# Design review: an antibody Fv against a VVA1548 family protein

The starting design was an antibody Fv set against strands and loops of a CRISPR-associated protein of the VVA1548 family, from Gammaproteobacteria.

Target: MTVYLVSRHQGAVEWMNHMGHQYDLHLTHLDSDNKLLAGDTVVGSLPINLVADLTERGVHYLHLSLYIPEHLRGIELSAEQLSQLYAKLEPYRVQRC

Starting design: VH: QVQLQESGPGLVKPSETLSLTCTVSGFSVSFNYLHWVRQAPGKGLEWLGVIKFAEITYYNTPFTSRLTISVDTSKNQFSLKLSSVTAADTAVYYCARLARNDRNHWGQGTLVTVSS VL: EIVLTQSPDFQSVTPKEKVTITCRASQSVDYRLHWYQQKPDQSPKLLIKHASESLSGIPSRFSGSGSGTDFTLTINSLEAEDAATYYCQQDYSTQLTFGQGTKLEIK

Backbone model:
């Protein structure tokens, strides 16, 4: 049972760390070589078709919505700035019709 | 400062329900995997179960009929109930976040004795 | 159920010796095997993750190796403070299991 944080944005890693939310491994991209098992969890902002694939495998998905204002992009954020970001985690299950 | 702390009765009568609460500070029970692990005196560690993200539970198979793990998000707590206890359930009970990094944290453990 | 069998159950060791503890899984757990240390009257502590990955704050004398079914924890140059019980643990399955433990004592 492994929690993968899948994001190319260092701000997502910093926010997860600051909030104390669990992840075990950080990946910049989810590819076919990643051996995901039933009971694993993916945290990220994936396309809906990939979320449907995760759901079918019994992998849990948390959608990360994180908005970094343009003037804060590309800089290292303070703990106060991280606390003020608009962000949320939401569980999703997705089925293909 | 991260802390997990077990609480509950240290003595439970046979056939009754063992009930423990883990109070969590420094992180939210809603976005973490939270485990119960026990250790009988002089014995090894035994995993009981996990609650993931305050909703999804997995129980160790021998305990499926007797074990309930639940969450109170308003108090940032999660709980263990083990029904129909016997002397074999005498153990130190730990709550833990079993993250695979520097956020691996355990409570100090609480001894529960099952005796008449 | 994935059974983890550790060897030895007990070992008396002299300081500065190299110590090897093995863990065999009843089926492949890939790299999803972790090592814990438990000192007397203390909670367990994570030593090694994902078979061989080190953790901040863990002395460099602790190392792990292996994959699949056969895993090893090595303590290079044992120190007196390393007297403890060591457990392997897998999370490959949704049924997490620990090995039975290996107790190290200082001679």
């Amino acid at each position: 049972m492994t929690v993968y944080l899948v994001s190319r944005h260092q701000g997502a890693v910093e926010w997860m760390n600051h909030m104390g939310h669990q992840y075990d491994l950080h990946l910049t991209h989810l590819d076919s070589d990643n051996k995901l098992l039933a009971g694993d969890t993916v945290v990220g902002s994936l396309p809906i078709n990939l979320v449907a694939d995760l759901t079918e495998r019994g992998v849990h998905y948390l959608h990360l919505s994180l908005y970094i204002p343009e003037h804060l992009r590309g800089i290292e954020l303070s703990a106060e700035q991280l606390s003020q970001l608009y962000a949320k985690l939401e569980p999703y299950r997705v089925q293909r019709c | 400062q991260v802390q997990l702390q077990e609480s509950g009765p240290g003595l439970v009568k046979p056939s009754e329900t063992l009930s423990l609460t883990c109070t969590v500070s420094g992180f939210s029970v809603s976005f973490n995997y939270l485990h119960w692990v026990r250790q009988a005196p002089g014995k090894g560690l035994e995993w009981l179960g996990v609650i993931k993200f305050a909703e999804i539970t997995y129980y160790n198979t021998p305990f499926t009929s007797r074990l309930t793990i639940s969450v109170d998000t308003s108090k940032n707590q999660f709980s263990l109930k083990l029904s129909s206890v016997t002397a074999a359930d005498t153990a130190v009970y730990y709550c833990a976040r079993l993250a695979r990094n520097d956020r691996n944290h355990w409570g100090q453990g609480t001894l529960v004795t099952v005796s008449s | 159920e994935i059974v983890l069998t550790q060897s030895p159950d007990f070992q008396s060791v002299t300081p500065k010796e190299k110590v090897t503890i093995t863990c065999r899984a009843s089926q492949s757990v890939d790299y999803r095997l972790h090592w814990y240390q438990q000192k007397p009257d203390q909670s367990p502590k994570l030593l090694i993750k994902h078979a061989s990955e080190s953790l901040s704050g863990i002395p460099s004398r602790f190392s792990g190796s292996g994959s699949g079914t056969d895993f090893t924890l090595t303590i290079n140059s044992l120190e007196a403070e390393d007297a403890a019980t060591y457990y392997c643990q897998q999370d490959y399955s949704t049924q997490l299991t620990f090995g039975q433990g290996t107790k190290l004592e200082i001679k």

H: and L: mark the binder's heavy and light chains, each numbered sequentially, and unprefixed residues are the target's. In CDR-H1, H:Phe31, H:Asn32 and H:Tyr33 hydrogen-bonded to Gln22. CDR-H2 covered Thr41, His60 and Leu62, while CDR-H3 followed the loop from Gly20 to Asp24. Both chains surrounded Met1, and L:Arg32 formed a salt bridge with Asp40.

All structures and binding changes here were computed, not measured.

## H:Leu98 to Ser

H:Leu98 in CDR-H3 only grazed Gln22. Predicted binding was diminished by serine. It made similarly little contact, but H:Arg103 lost its bond to Asn17 and L:His50 left Leu25, so leucine may have supported neighbouring residues.

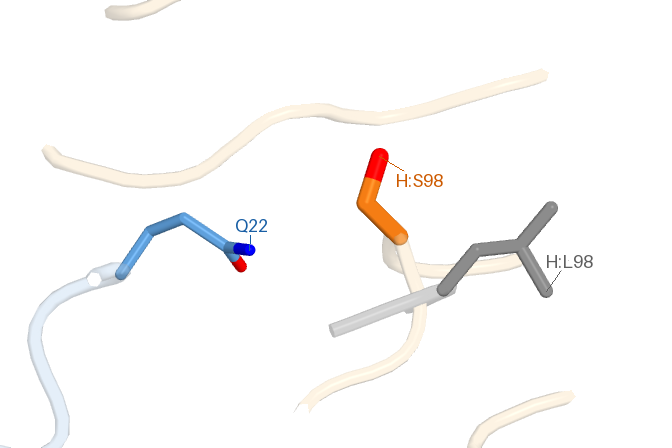
H:Leu98 to Ser near Gln22, with the old side chain gray, the new one orange and target residues blue. The close-ups each come from a single predicted structure, whose polar contacts are dashed; a bond that most other predictions lack is treated as absent in the text.

## H:Tyr58 to Val

H:Tyr58 in CDR-H2 rested against Met1 and His60. The valine substitution spared predicted affinity and was not kept. Valine made no lasting contact, but H:Lys52 now met Met1, perhaps compensating.

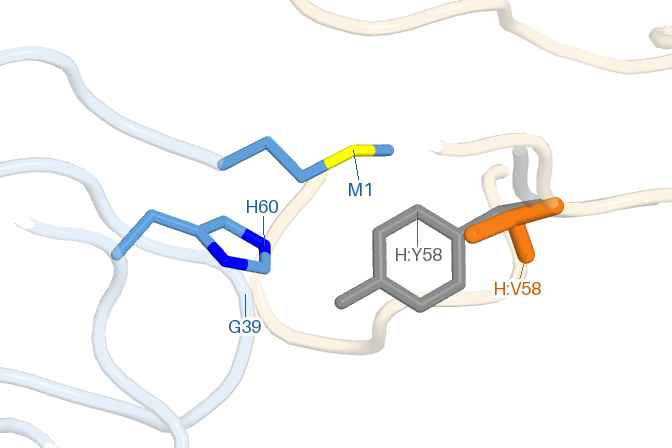
H:Tyr58 to Val, with Met1, Gly39 and His60.

## H:Asn32 to His

H:Asn32 hydrogen-bonded to the backbone of Gly20 and Gln22. Against the running best, histidine lowered predicted affinity. It kept those bonds and reached His21, but H:Phe31 lost its backbone pairing with Gln22, suggesting that the larger ring disturbed the loop's fit.

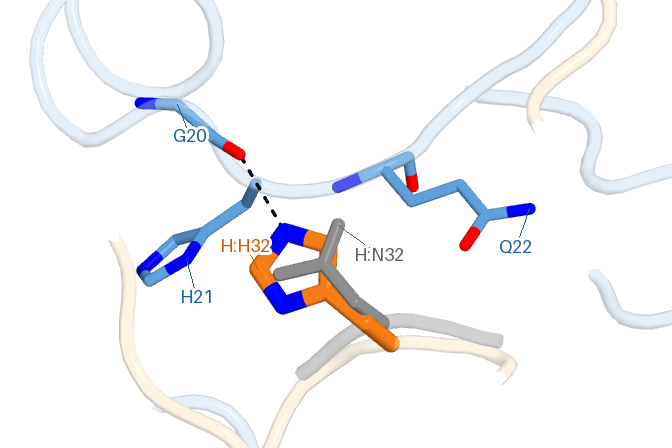
H:Asn32 to His, with Gly20, His21 and Gln22.

## H:Phe27 to Leu

H:Phe27 in CDR-H1 brushed Gly20. Modelled binding was enhanced by leucine, and this candidate became the running best. Leucine's own contact was equally faint, while H:Asn101 settled against Tyr23 and Asp24 and H:Arg103 released Asn17. The benefit was probably indirect.

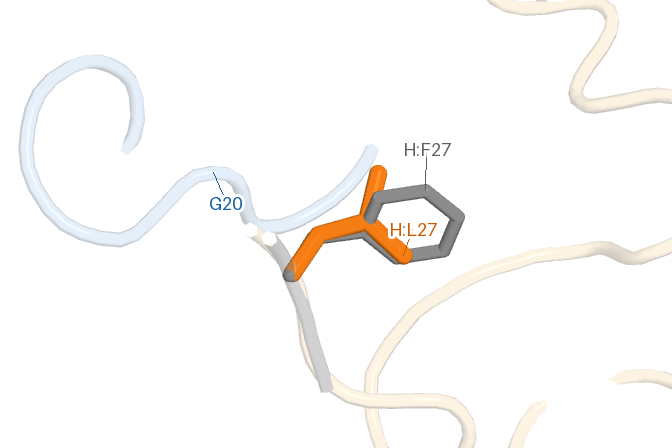
H:Phe27 to Leu beside Gly20.

## H:Lys52 to Ile

H:Lys52 in CDR-H2 hydrogen-bonded to His60 and the Gly39 backbone. The isoleucine substitution boosted predicted affinity and was carried forward. Isoleucine only skimmed His60, but H:Tyr33 took over the Gly39 bond and pressed on Thr41, while H:Tyr58 also reached Gly39. Removing the long, charged side chain may have let both tyrosines seat better.

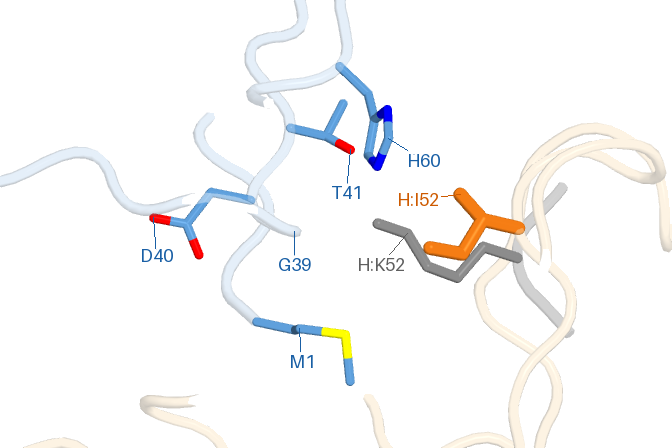
H:Lys52 to Ile, with Met1, Gly39, Thr41 and His60.

## H:Tyr58 to Leu

H:Tyr58 now touched Met1 and Gly39 and hydrogen-bonded to His60. Relative to the running best, leucine lowered computed affinity. Only a faint Met1 contact remained. Since valine had been tolerated alongside H:Lys52, tyrosine may have mattered more once it supplied the His60 bond.

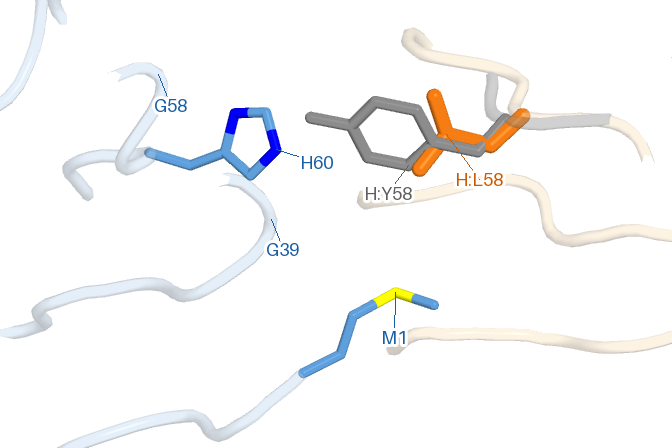
H:Tyr58 to Leu, with Met1, Gly39, Gly58 and His60.

## H:His35 to Arg

H:His35 in CDR-H1 scarcely reached Met1. Predicted binding was diminished by arginine. Its contact stayed marginal and H:Val50 lost hold of Met1, possibly because the long cation crowded that site.

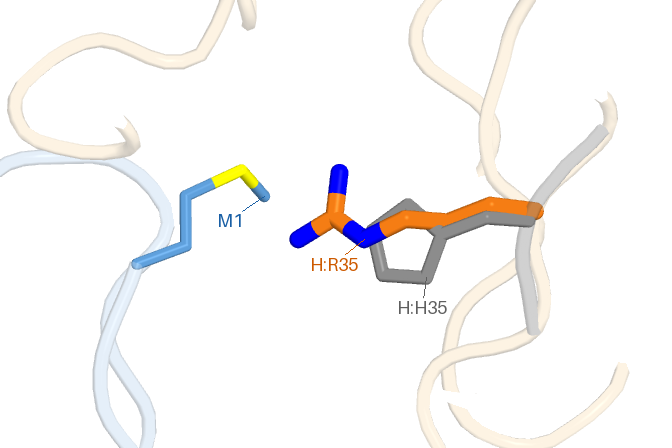
H:His35 to Arg beside Met1.

## H:Asn101 to Trp

H:Asn101 in CDR-H3 lay against Tyr23 and Asp24, bonding to the Tyr23 backbone. The tryptophan substitution compromised modelled affinity. The ring found no stable contact, suggesting that this spot suited a small polar group.

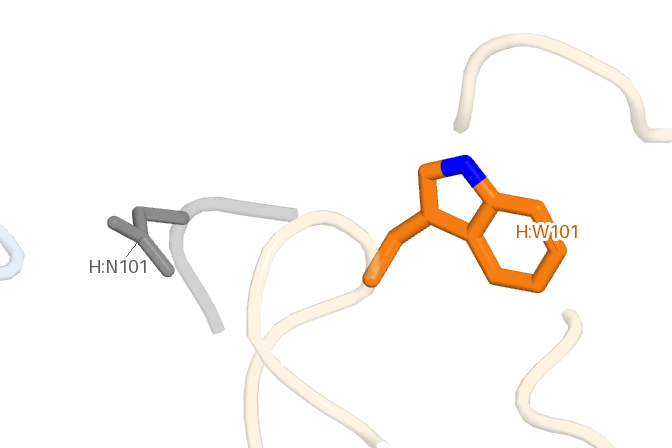
H:Asn101 to Trp, with the old binder overlaid on the new pose and no target residue near enough to draw.

## H:Arg100 to His

H:Arg100 in CDR-H3 leaned on Asp24 and bonded to it through its own backbone. Histidine kept predicted affinity at baseline and was not retained. The packing went but the backbone bond survived, so the side chain apparently contributed little.

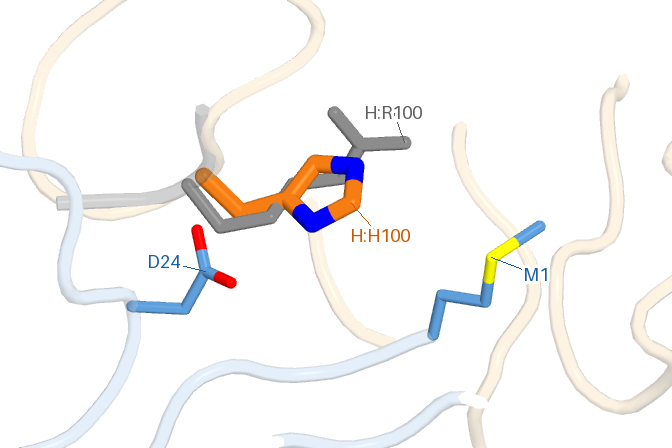
H:Arg100 to His, with Met1 and Asp24.

## H:Tyr33 to Phe

H:Tyr33 sat among Met1, Val3, Gln22 and Thr41, its side chain bonding to Thr41 and the Gly39 backbone. Computed binding was diminished by phenylalanine. The Val3 and Gln22 contacts persisted, but those with Met1, Gly39 and Thr41 vanished. The hydroxyl, the only group removed, probably anchored the ring.

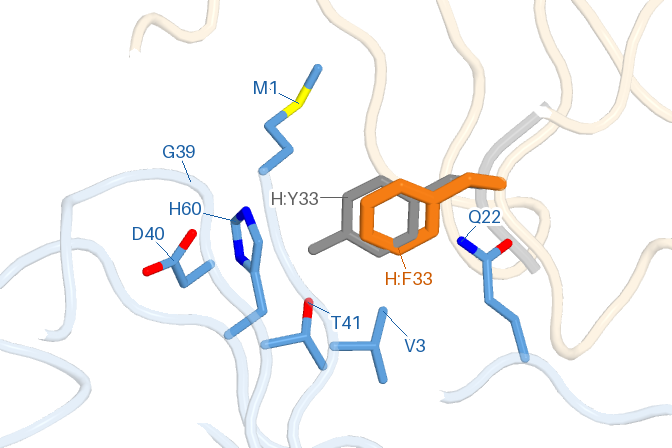
H:Tyr33 to Phe, with Met1, Val3, Gln22, Gly39 and Thr41.

## H:Phe31 to Trp

H:Phe31 covered His21, Leu62 and Leu89 and paired with the Gln22 backbone. The tryptophan substitution spared predicted affinity, leaving the running best unchanged. It preserved these contacts and added Pro91, so phenylalanine seemed already large enough for this mostly hydrophobic patch.

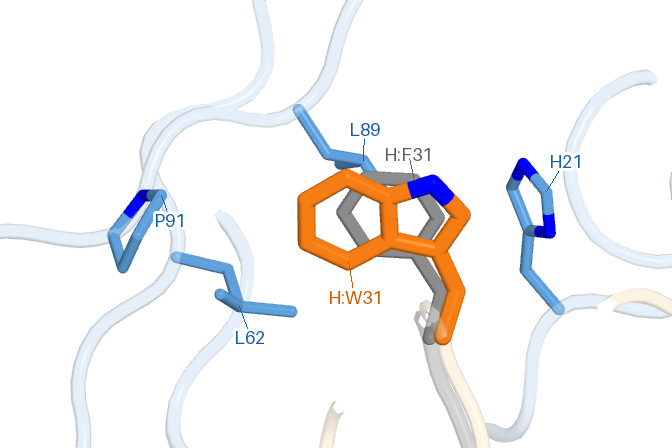
H:Phe31 to Trp, with His21, Leu62, Leu89 and Pro91.

## H:Phe31 to Arg and H:Leu98 to Glu

H:Phe31 occupied that same patch, and H:Leu98 lay at the edge of Gln22. Together, arginine and glutamate lowered predicted affinity far below the running best. H:Arg31 lost Leu62, H:Glu98 gained a backbone bond to Gln22, and packing at Gly20 and Tyr23 slipped. Charge at two formerly hydrophobic positions was probably costly, though neither substitution was tested alone.

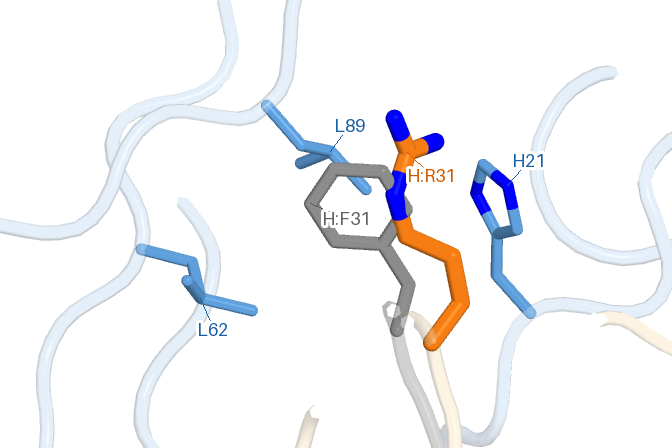
H:Phe31 to Arg, with His21, Leu62 and Leu89.

## L:Asp30 to Glu

L:Asp30 in CDR-L1 made glancing contact with Lys35. Modelled binding was essentially unaffected by glutamate, which was not kept. The longer side chain formed a salt bridge with Lys35, perhaps offset by lost hydration and flexibility.

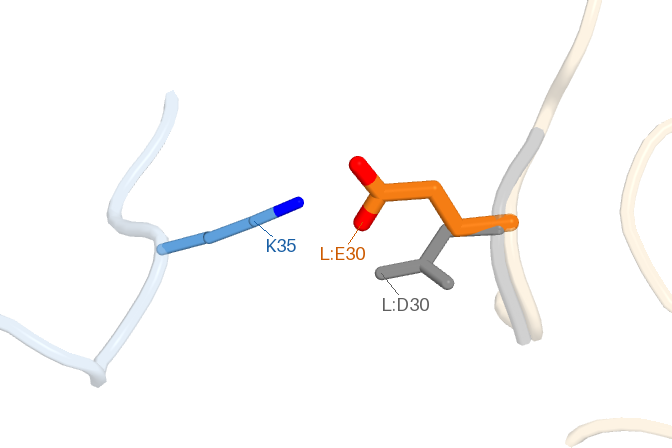
L:Asp30 to Glu beside Lys35.

## H:Ile52 to Asn

H:Ile52 lightly touched His60. The asparagine substitution compromised predicted affinity. Its contact was just as light, and H:Phe53 even gained His60 and Pro91, so the contacts did not explain the loss. Taken with the lysine result, it suggested a nonpolar preference.

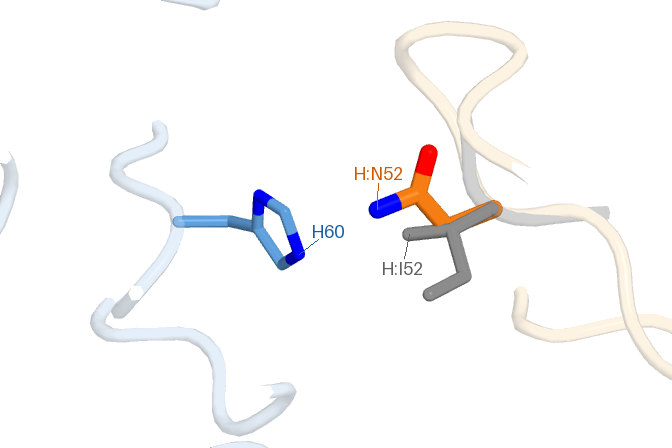
H:Ile52 to Asn beside His60.

## H:Phe53 to His and L:Tyr31 to Trp

H:Phe53 in CDR-H2 rested on Thr41 and Leu62, while L:Tyr31 in CDR-L1 had no consistent target partner. The paired substitutions raised computed affinity over the running best, and both were carried forward. H:His53 kept the packing and hydrogen-bonded to Thr41, and L:Trp31 reached Leu25. Elsewhere, H:Tyr33 bonded to the Thr41 backbone, H:Ile52 closed on His60, and H:Glu55 formed a salt bridge with Arg93. The polar ring, the broader hydrophobic one, or both could have helped.

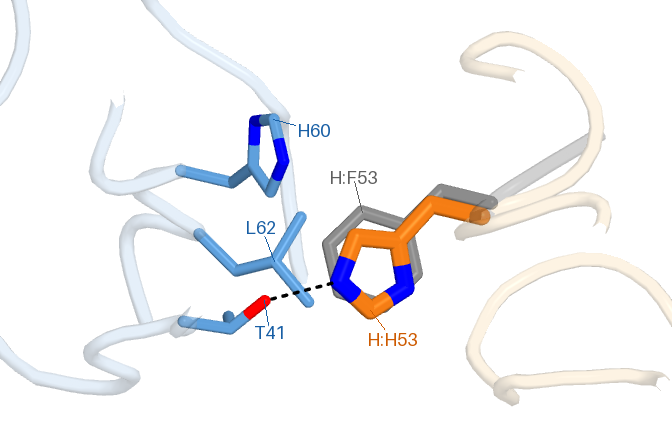
H:Phe53 to His, with Thr41, His60 and Leu62.

## H:His53 to Phe and H:Arg100 to Tyr

H:His53 engaged Thr41 and Leu62, and H:Arg100 met Asp24. Predicted binding was about unaffected by the pair, and the running best stood. H:Phe53 retained the packing without the hydrogen bond, and H:Tyr100 kept the Asp24 contacts. This hinted that L:Trp31 had contributed to the preceding gain, although H:Tyr100 could have masked a loss.

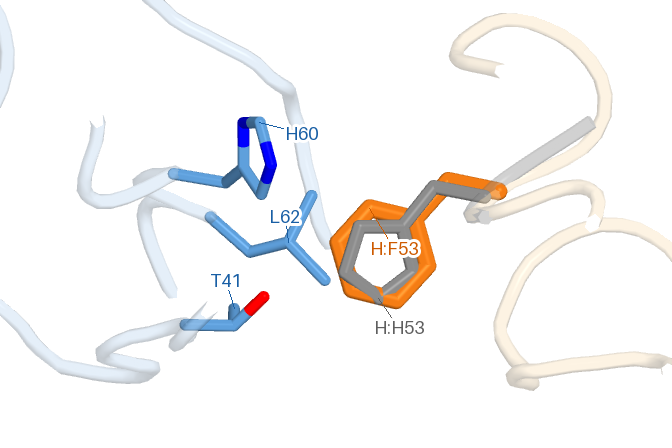
H:His53 to Phe, with Thr41, His60 and Leu62.

## H:Tyr33 to Asp

H:Tyr33 linked Met1, Val3, Gln22, Gly39 and Thr41. The aspartate substitution severely compromised predicted affinity. It hardly reached Met1, and H:Phe31 lost Leu62 and its Gln22 pairing. A short, charged side chain probably could not fill the ring's place, and a new salt bridge from H:Arg100 to Asp24 did not compensate.

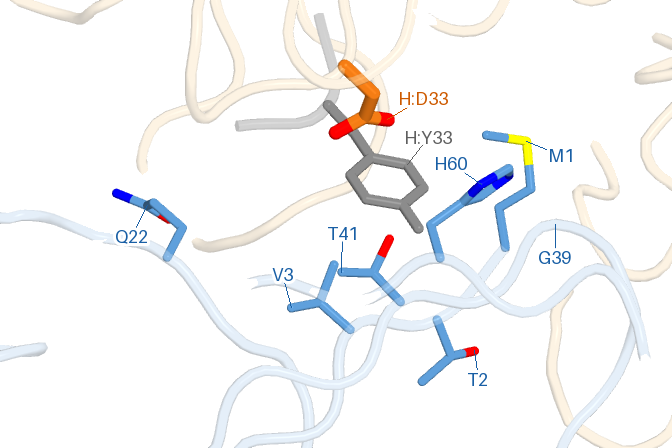
H:Tyr33 to Asp, with Met1, Val3, Gln22, Gly39 and Thr41.

## The final design

The best candidate combined H:Phe27 to Leu, H:Lys52 to Ile, H:Phe53 to His and L:Tyr31 to Trp. It was predicted to bind far better than the start, with a confidently modelled interface.

Final design: VH: QVQLQESGPGLVKPSETLSLTCTVSGLSVSFNYLHWVRQAPGKGLEWLGVIIHAEITYYNTPFTSRLTISVDTSKNQFSLKLSSVTAADTAVYYCARLARNDRNHWGQGTLVTVSS VL: EIVLTQSPDFQSVTPKEKVTITCRASQSVDWRLHWYQQKPDQSPKLLIKHASESLSGIPSRFSGSGSGTDFTLTINSLEAEDAATYYCQQDYSTQLTFGQGTKLEIK

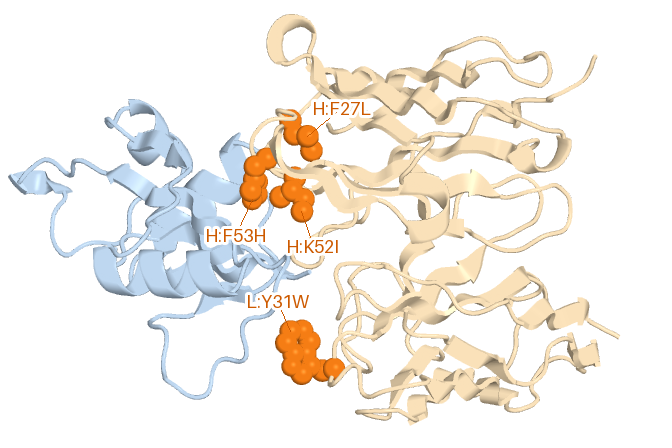
The final complex, with the target pale blue, the binder pale orange and side chains that differ from the start as orange spheres.

## What this target wants

The predictions favored tyrosine at H:33, its ring among Met1, Val3 and Gln22 and its hydroxyl bonded to Gly39 and Thr41. They also favored an aromatic residue at H:31 over Leu62 and Leu89, and compact asparagines at H:32 and H:101 to bond with the target's loop backbone. Near His60, the preferred pairing was nonpolar H:Ile52 with H:Tyr58. Leucine suited H:27 and H:98 despite little direct contact, and L:Trp31 on Leu25 did well in candidates with either histidine or phenylalanine at H:53.

H:100, bonding through its backbone, tolerated different side chains, and extra contacts at Lys35 or Pro91 brought no predicted gain. The models argued against extra bulk at H:32, H:35 and H:101, and most strongly against aspartate at H:33 or charges introduced together at H:31 and H:98.